The binder covers a patch of the target where two neighbouring phenylalanines sit on a helix, surrounded by acidic side chains, small residues and polar loops. The target is a polymerase nucleotidyl transferase domain-containing protein from Candidatus Collierbacteria, possibly just one domain of it, and the binder is a 76-residue, three-helix miniprotein. Every structure and binding effect here is computed, not measured.

Target sequence: MVKKTIKPNILKLVKQYGQLVKHKWPVDQVILFGSQAKGTTHEWSDIDICIVSPQFGKDFFDEKSQLRRLTDKISSKIEPTPMNPIALQSKYNTLSTEIRKYGIEVKI

Starting binder: NNPSSSSYLLEKFKEDLKQQMDWEFTGLLAKGKVKNPEEAQKKQAALYKRLVKALRGGMSEEEAKERVRKFFKEFQ

Computed backbone of the complex, before any changes:
């Protein structure tokens, strides 16, 4: 894994969001991914945050919607992704493969 | 869909639909309900491609979700 320096303002937002989410669900990991993790950002880049919880995995659309409702308190640029720990390790999940390869775990 | 929706919103829905399909597949695999994972993945990928084309042609998001639900029910 290539180490990347997260911009301080992005790191702060990710930590704030992760702490807010922990009030509602048990959170195993918070992982920054996408352009922010790869260092390929531009002016309109989202902040892609994967929330890994054993309570996720039943309905991706509903669980993402619940996570999205919390972004208004932090930043509208946050694009949250719910993830189940089993799905995170699956070789059949293309997004999980990207997250394992390029993602940057953020301690909450 | 909102009449003011951009291709951005459609692209985000397609990404989410792919995740739902991957979650369904992962769950069935974990339960031992997938006899040939490689063949099942080919069928899943083909379905995804057809749904993406149909969505661009006006299929509703709810119909696309229903097609995914029906596909995975056949694994019993």
């Amino acid at each position: 894994m290539v180490k990347k320096t997260i911009k301080p303002n992005i790191l702060k937002l990710v930590k704030q969001y992760g702490q807010l989410v922990k009030h509602k669900w048990p959170v195993d990991q918070v992982i920054l991914f996408g352009s922010q993790a790869k260092g390929t950002t531009h002016e309109w880049s989202d902040i892609d945050i994967c929330i890994v919880s054993p309570q996720f995995g039943k309905d991706f659309f509903d669980e993402k919607s619940q996570l999205r409702r919390l972004t208004d308190k932090i930043s509208s640029k946050i694009e949250p992704t719910p993830m189940n720990p089993i799905a995170l390790q699956s070789k059949y999940n293309t997004l999980s493969t990207e997250i394992r390869k390029y993602g940057i775990e953020v301690k909450i | 869909n909102n009449p003011s929706s951009s291709s951005y919103l459609l692209e985000k829905f397609k990404e989410d639909l792919k995740q739902q399909m991957d979650w369904e597949f992962t769950g069935l695999l974990a339960k031992g309900k997938v006899k040939n994972p490689e063949e099942a993945q080919k069928k899943q990928a083909a379905l995804y491609k057809r749904l993406v084309k149909a969505l661009r042609g006006g299929m509703s998001e709810e119909e696309a979700k229903e097609r995914v639900r029906k596909f995975f029910k056949e694994f019993q």

Each candidate makes substitutions in the parent sequence, meaning the best binder so far.

Do D16F, D22N and F25K reduce the binder's hold? On helix 1, Asp16 forms a salt bridge with target Lys64, Asp22 touches target Asn93, and Phe25 rests on target Tyr92.

Result: Yes, the predicted hold is greatly reduced, and no reliable bound arrangement emerges. Losing both a charge pair and an aromatic contact may be responsible.

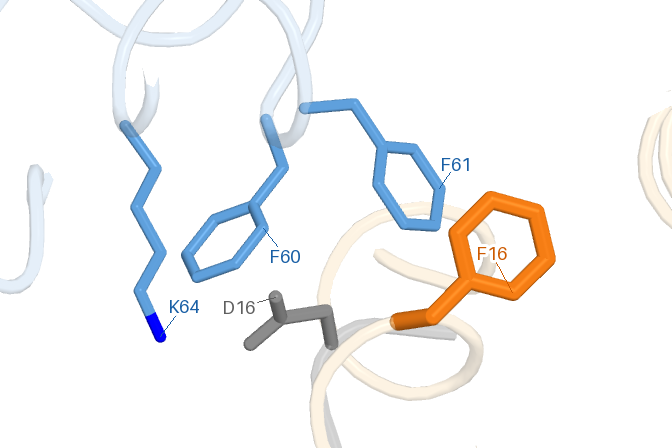
D16F is overlaid on the parent's pose, old side chain gray and new orange, with target Phe60, Phe61 and Lys64 in blue. The close-ups each come from a single predicted structure, whose polar contacts are dashed; the text follows the consensus of the predictions, so the two can differ.

Do F13I and Q20H weaken or strengthen the grip? Both helix 1 residues touch target Phe61, and Gln20 hydrogen-bonds to the backbone of target Phe60.

Result: They sharply weaken the predicted grip, leaving the binder's placement uncertain. Histidine may be unable to reproduce glutamine's backbone bond.

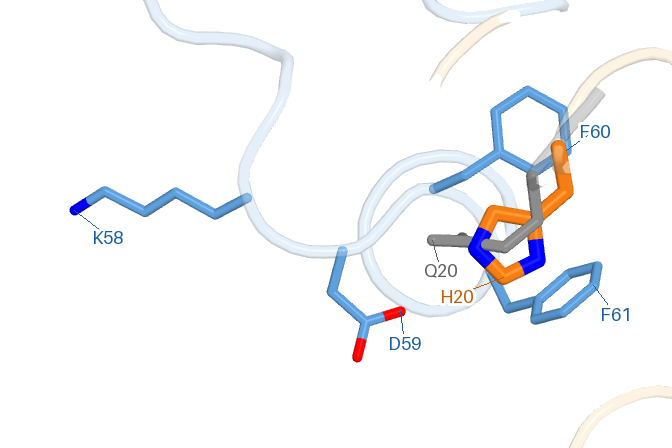
Q20H is shown with target Asp59, Phe60 and Phe61.

What happens with D16M, Q20L and D22Y? Binder Asp16 and Gln20 lie against target Phe60 and Phe61, while Asp22 meets target Asn93.

Result: Predicted binding gets much weaker, with no dependable complex. Methionine and leucine cannot supply the salt bridge and hydrogen bond they replace, a plausible cause.

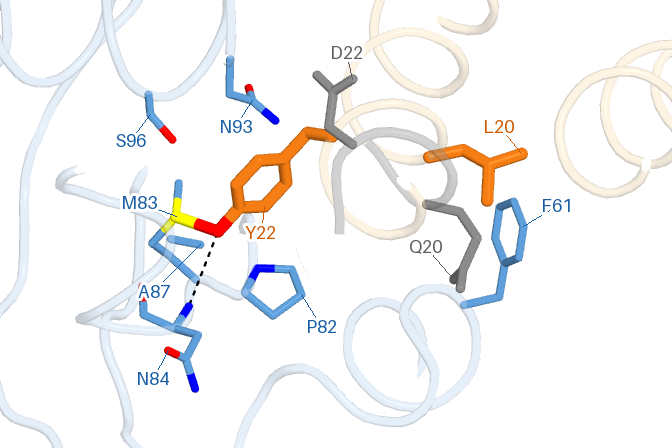
D22Y and Q20L appear with target Phe61, Ala87 and Asn93.

If we introduce D22F and R56K, should we expect improvement? Asp22 touches target Asn93, while Arg56, on binder helix 2, has no lasting target contact.

Result: Yes, improvement is expected, and both substitutions enter the parent sequence. Phe22 lies against target Tyr92 and Asn93. Binder Lys12 gains a salt bridge to target Asp48 and Glu15 reaches target Leu95, although binder Phe25 and Leu29 leave target Tyr92. The new ring probably covers this loop better than aspartate, but its effect is not isolated.

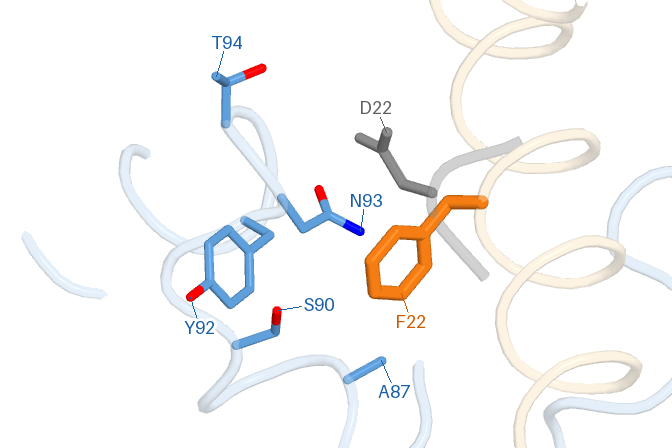
D22F is shown with target Ala87, Ser90, Tyr92 and Asn93.

Do W23F, P37V and F75Y loosen the hold? Trp23, on helix 1, spans target Gly57, Asp59, Phe60, Glu63 and Pro82; binder Pro37 and Phe75 make no consistent contact.

Result: No, the predicted hold becomes firmer, and all three are carried forward. Phe23 settles along the target from Gly57 to Phe60. A smaller ring may fit better here, though the other substitutions could contribute through helices 2 and 3.

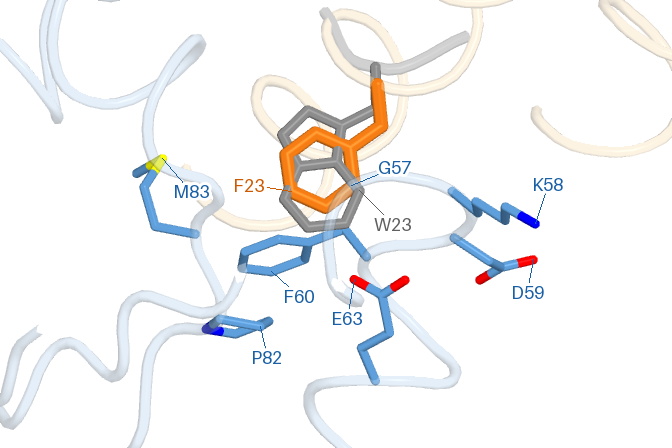
W23F appears with target Gly57, Phe60 and Pro82.

Is the grip weaker or stronger with D16G, F23I and V68I? Asp16 pairs with target Lys64, Phe23 covers target Gly57 through Phe60, and binder Val68, on helix 3, has no regular partner.

Result: Neither, the computed grip is essentially unchanged, and the parent sequence stays. Ile23 keeps most of the ring's contacts, while Gly16 only grazes the target. This suggests that position 23 accepts another hydrophobic shape and that the Asp16 salt bridge is dispensable.

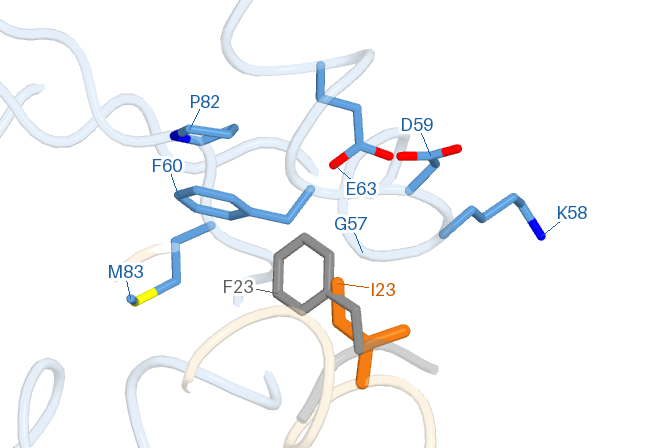
F23I is shown with target Gly57, Lys58 and Phe60.

What happens if we go with F23N and R69K? Phe23 lies along target Gly57 through Phe60. Arg69, on helix 3, pairs with target Asp59 and leans on target Phe61.

Result: Modelled binding gets weaker. Asn23 touches only target Gly57, and Lys69 has no stable partner. Lost hydrophobic coverage may matter, and positive charge alone seems unable to preserve arginine's contacts.

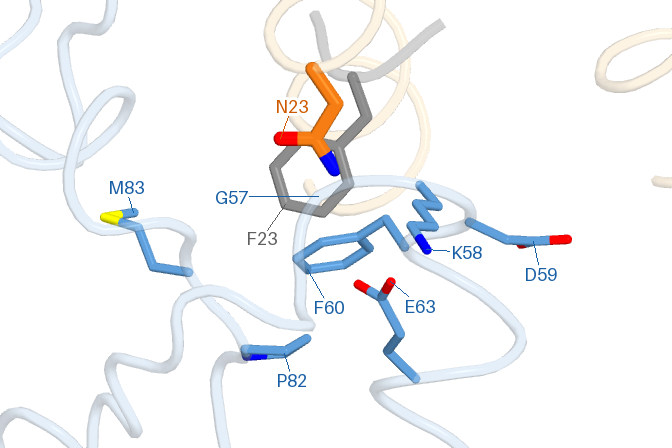
F23N appears with target Gly57, Asp59 and Phe60.

Should we expect E15K and F23Q to improve the binder? Glu15, on helix 1, rests on target Leu95, and Phe23 on the stretch around target Gly57.

Result: No, expect a decline. Lys15 loses that contact, while Gln23 turns to hydrogen-bond with the backbone of target Pro82 and Asn84. These bonds apparently do not repay the lost packing, perhaps because polar groups must give up water to form them.

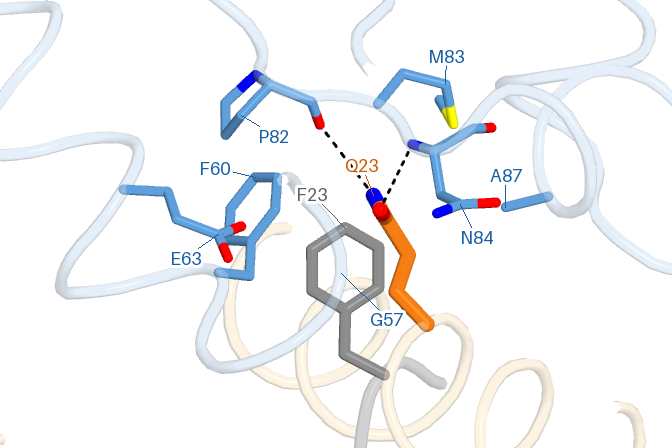
F23Q is shown with target Pro82, Met83, Asn84 and Ala87.

Do P3N, Q20D and F23D reduce the hold? Pro3, in the binder's opening loop, touches target Trp44. Gln20 bonds to the backbone of target Phe60 and Phe61, with binder Phe23 alongside.

Result: Yes, the predicted hold falls steeply, and the binder finds no convincing position. Two new carboxylates near target Asp59 may be repelled.

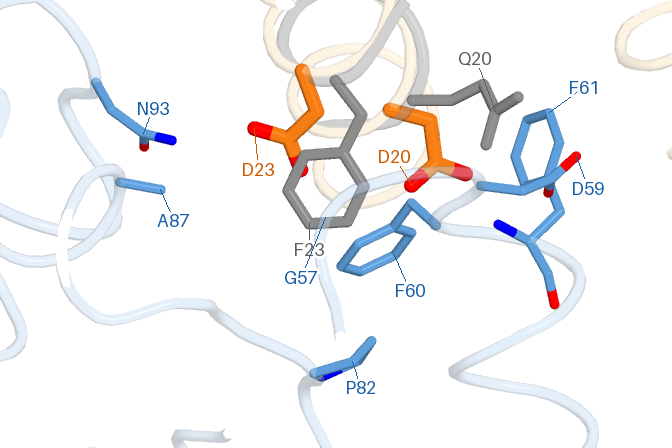
F23D and Q20D are overlaid on the parent's pose beside target Asp59, Phe60 and Phe61.

Do K53E, F71Y and E74Q weaken or strengthen the grip? Binder Lys53 sits on helix 2 and Phe71 and Glu74 on helix 3, none in sustained contact with the target.

Result: They strengthen the predicted grip and join the parent sequence. The new residues also stay off the interface, while binder Phe23 trades target Asp59 for Ala87. The contacts do not explain the gain.

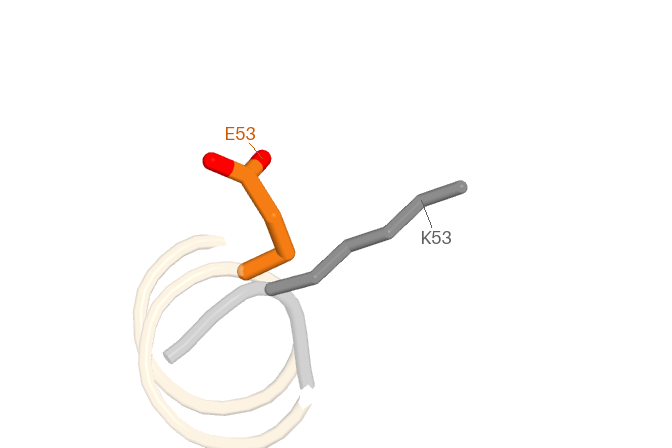
K53E is shown with no target residue near enough to draw.

How does binding respond to N1R and R69F? Asn1 brushes target Trp44, and Arg69 engages target Asp59 and Phe61.

Result: Predicted binding becomes far weaker. Arg1 finds no steady partner, and Phe69 touches both of arginine's neighbours but cannot form its salt bridge. That loss may be compounded by binder Lys12 parting from target Asp48.

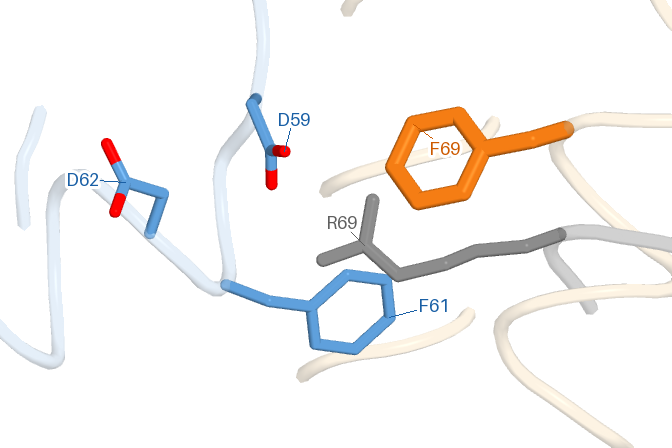
R69F appears with target Asp59, Phe61 and Asp62.

If we introduce E15P, K65R and R69E, is improvement likely? Glu15 touches target Leu95, Lys65 on helix 3 lies against target Phe61, and Arg69 pairs with target Asp59.

Result: No, expect a large decline, with no trustworthy bound structure. Proline may disrupt helix 1, and Glu69 would bring a like charge toward target Asp59.

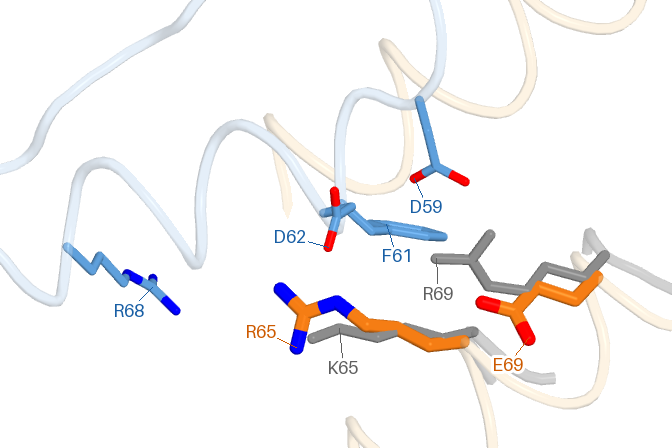
R69E and K65R are overlaid on the parent's pose near target Asp59, Phe61 and Asp62.

Do Q20Y and F22N lessen the hold? Gln20 bonds to the target backbone at Phe60 and Phe61, and Phe22 covers target Ala87, Ser90 and Asn93.

Result: Yes, the modelled hold is reduced. Tyr20 touches both phenylalanines without the hydrogen bonds, and Asn22 keeps only target Asn93. Either loss could account for the decline.

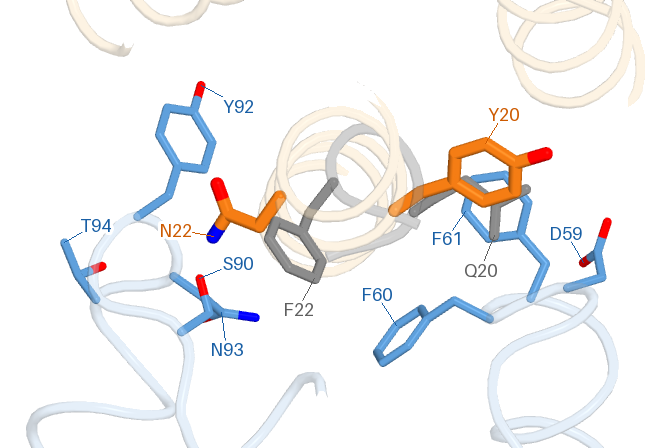
Q20Y and F22N appear with target Phe60, Phe61 and Asn93.

Which way do L17M, Q20L and K65Y move the grip? All three binder residues border target Phe61: Leu17 lightly, Lys65 through packing, and Gln20 with a backbone hydrogen bond as well.

Result: They greatly weaken the predicted grip, and the binding geometry is unresolved. As before, leucine at position 20 lacks the amide that probably helps position the binder.

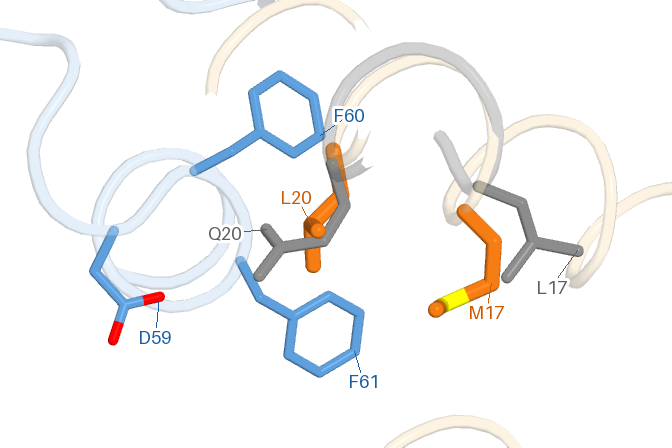
Q20L and L17M are shown with target Asp59, Phe60 and Phe61.

What happens with K12H, E15T and K65Y? Lys12, on helix 1, bridges target Asp46 and Asp48, Glu15 meets target Leu95, and Lys65 meets target Phe61.

Result: Computed binding gets much weaker. Tyr65 keeps its contact, but Thr15 scarcely reaches its partner and His12 loses both salt bridges. Short, mostly neutral histidine seems poorly matched to this acidic pair.

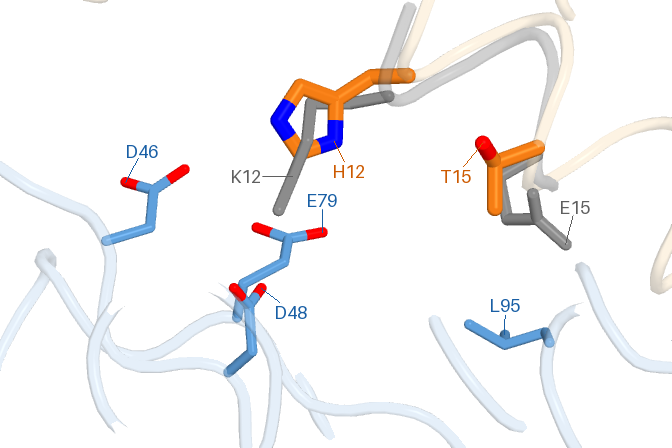
K12H and E15T appear with target Asp46, Asp48 and Leu95.

Should E15D, F22Y and R69F bring an improvement? Glu15 contacts target Leu95, Phe22 target Ala87, Ser90 and Asn93, and Arg69 target Asp59 and Phe61.

Result: No, a steep decline is expected. Asp15 and Phe69 disengage, and Tyr22 shifts to target Tyr92 and Asn93. The missing arginine is again a suspect, and aspartate may be too short at position 15.

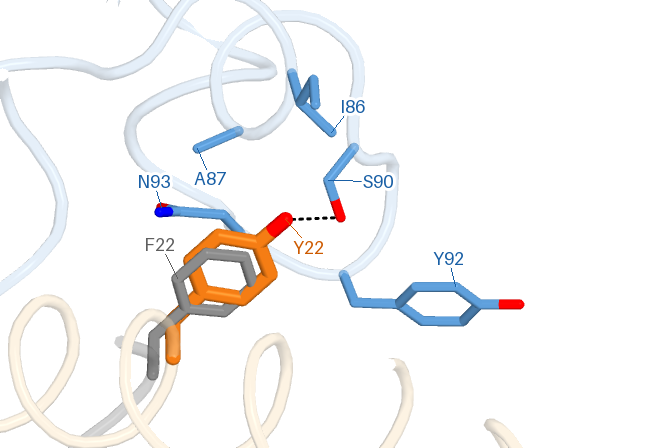
F22Y is shown with target Ala87, Tyr92 and Asn93.

Do E15W, Q20M and V68Q reduce the hold? Glu15 rests on target Leu95, Gln20 bonds to the target backbone, and Val68 just skims target Phe61.

Result: Yes, the predicted hold is far poorer, without a credible docked arrangement. Methionine has roughly glutamine's length but lacks its amide, which may matter alongside tryptophan's bulk.

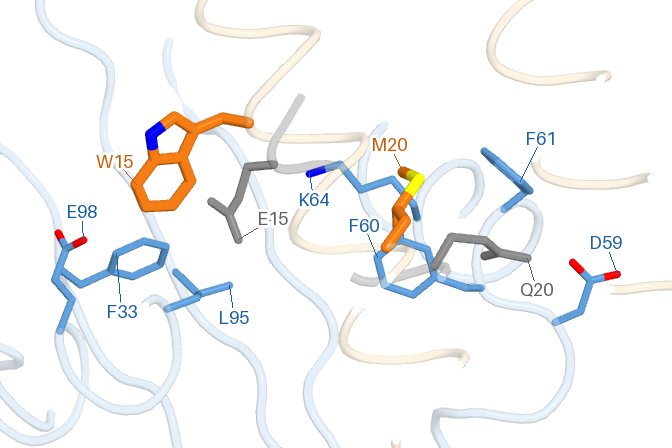
Q20M and E15W appear with target Phe60, Phe61 and Leu95.

Do F22L and R69Q weaken or strengthen the grip? Phe22 spans target Ala87, Ser90 and Asn93, while Arg69 pairs with target Asp59.

Result: They weaken the predicted grip severely. Leu22 retains target Ala87 and Asn93, but Gln69 makes no lasting contact, and binder Lys12 loses target Asp48. The missing salt bridges offer a likely explanation, though losing the ring may also count.

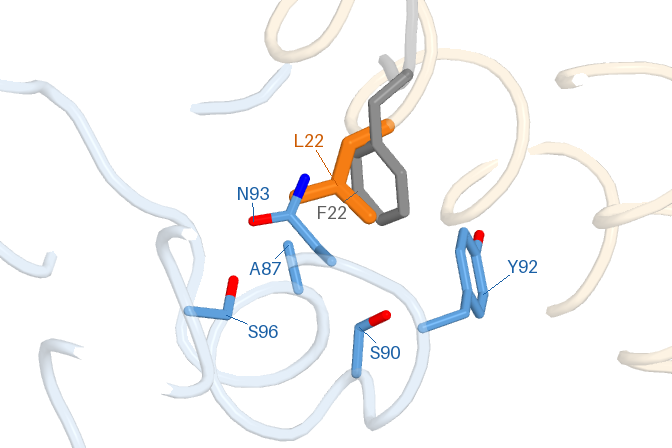
F22L is shown with target Ala87, Ser90 and Asn93.

The best design overall is: NNPSSSSYLLEKFKEDLKQQMFFEFTGLLAKGKVKNVEEAQKKQAALYKRLVEALKGGMSEEEAKERVRKYFKQYQ

It carries D22F, W23F, P37V, K53E, R56K, F71Y, E74Q and F75Y. It is predicted to bind far better than the starting binder, with a confidently modelled interface.

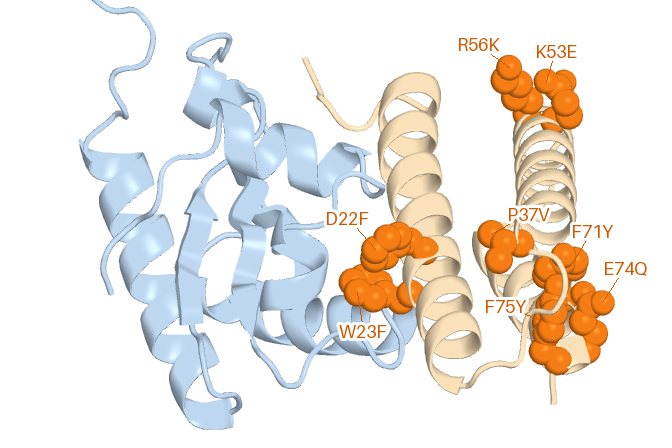
The final complex shows the target in pale blue and the binder in pale orange, with substituted side chains as orange spheres.

The predictions favor a binder that surrounds target Phe60 and Phe61, with glutamine at position 20 bonding to their backbone. Beside it they favor phenylalanine at 22, against target Ala87, Ser90 and Asn93, and a hydrophobic residue at 23, either phenylalanine or possibly isoleucine. Long, positive side chains suit the acidic edges: binder Lys12 for target Asp46 and Asp48, and binder Arg69 for target Asp59. Binder Glu15 and Gln19 add contact with target Leu95, as binder Lys65 does with target Phe61.

Because every candidate combines substitutions, these individual roles remain inferences. Taken together, the predictions argue against replacing binder Gln20 or Arg69, removing the charge at 12, placing small polar or acidic residues at 22 and 23, or putting proline within helix 1.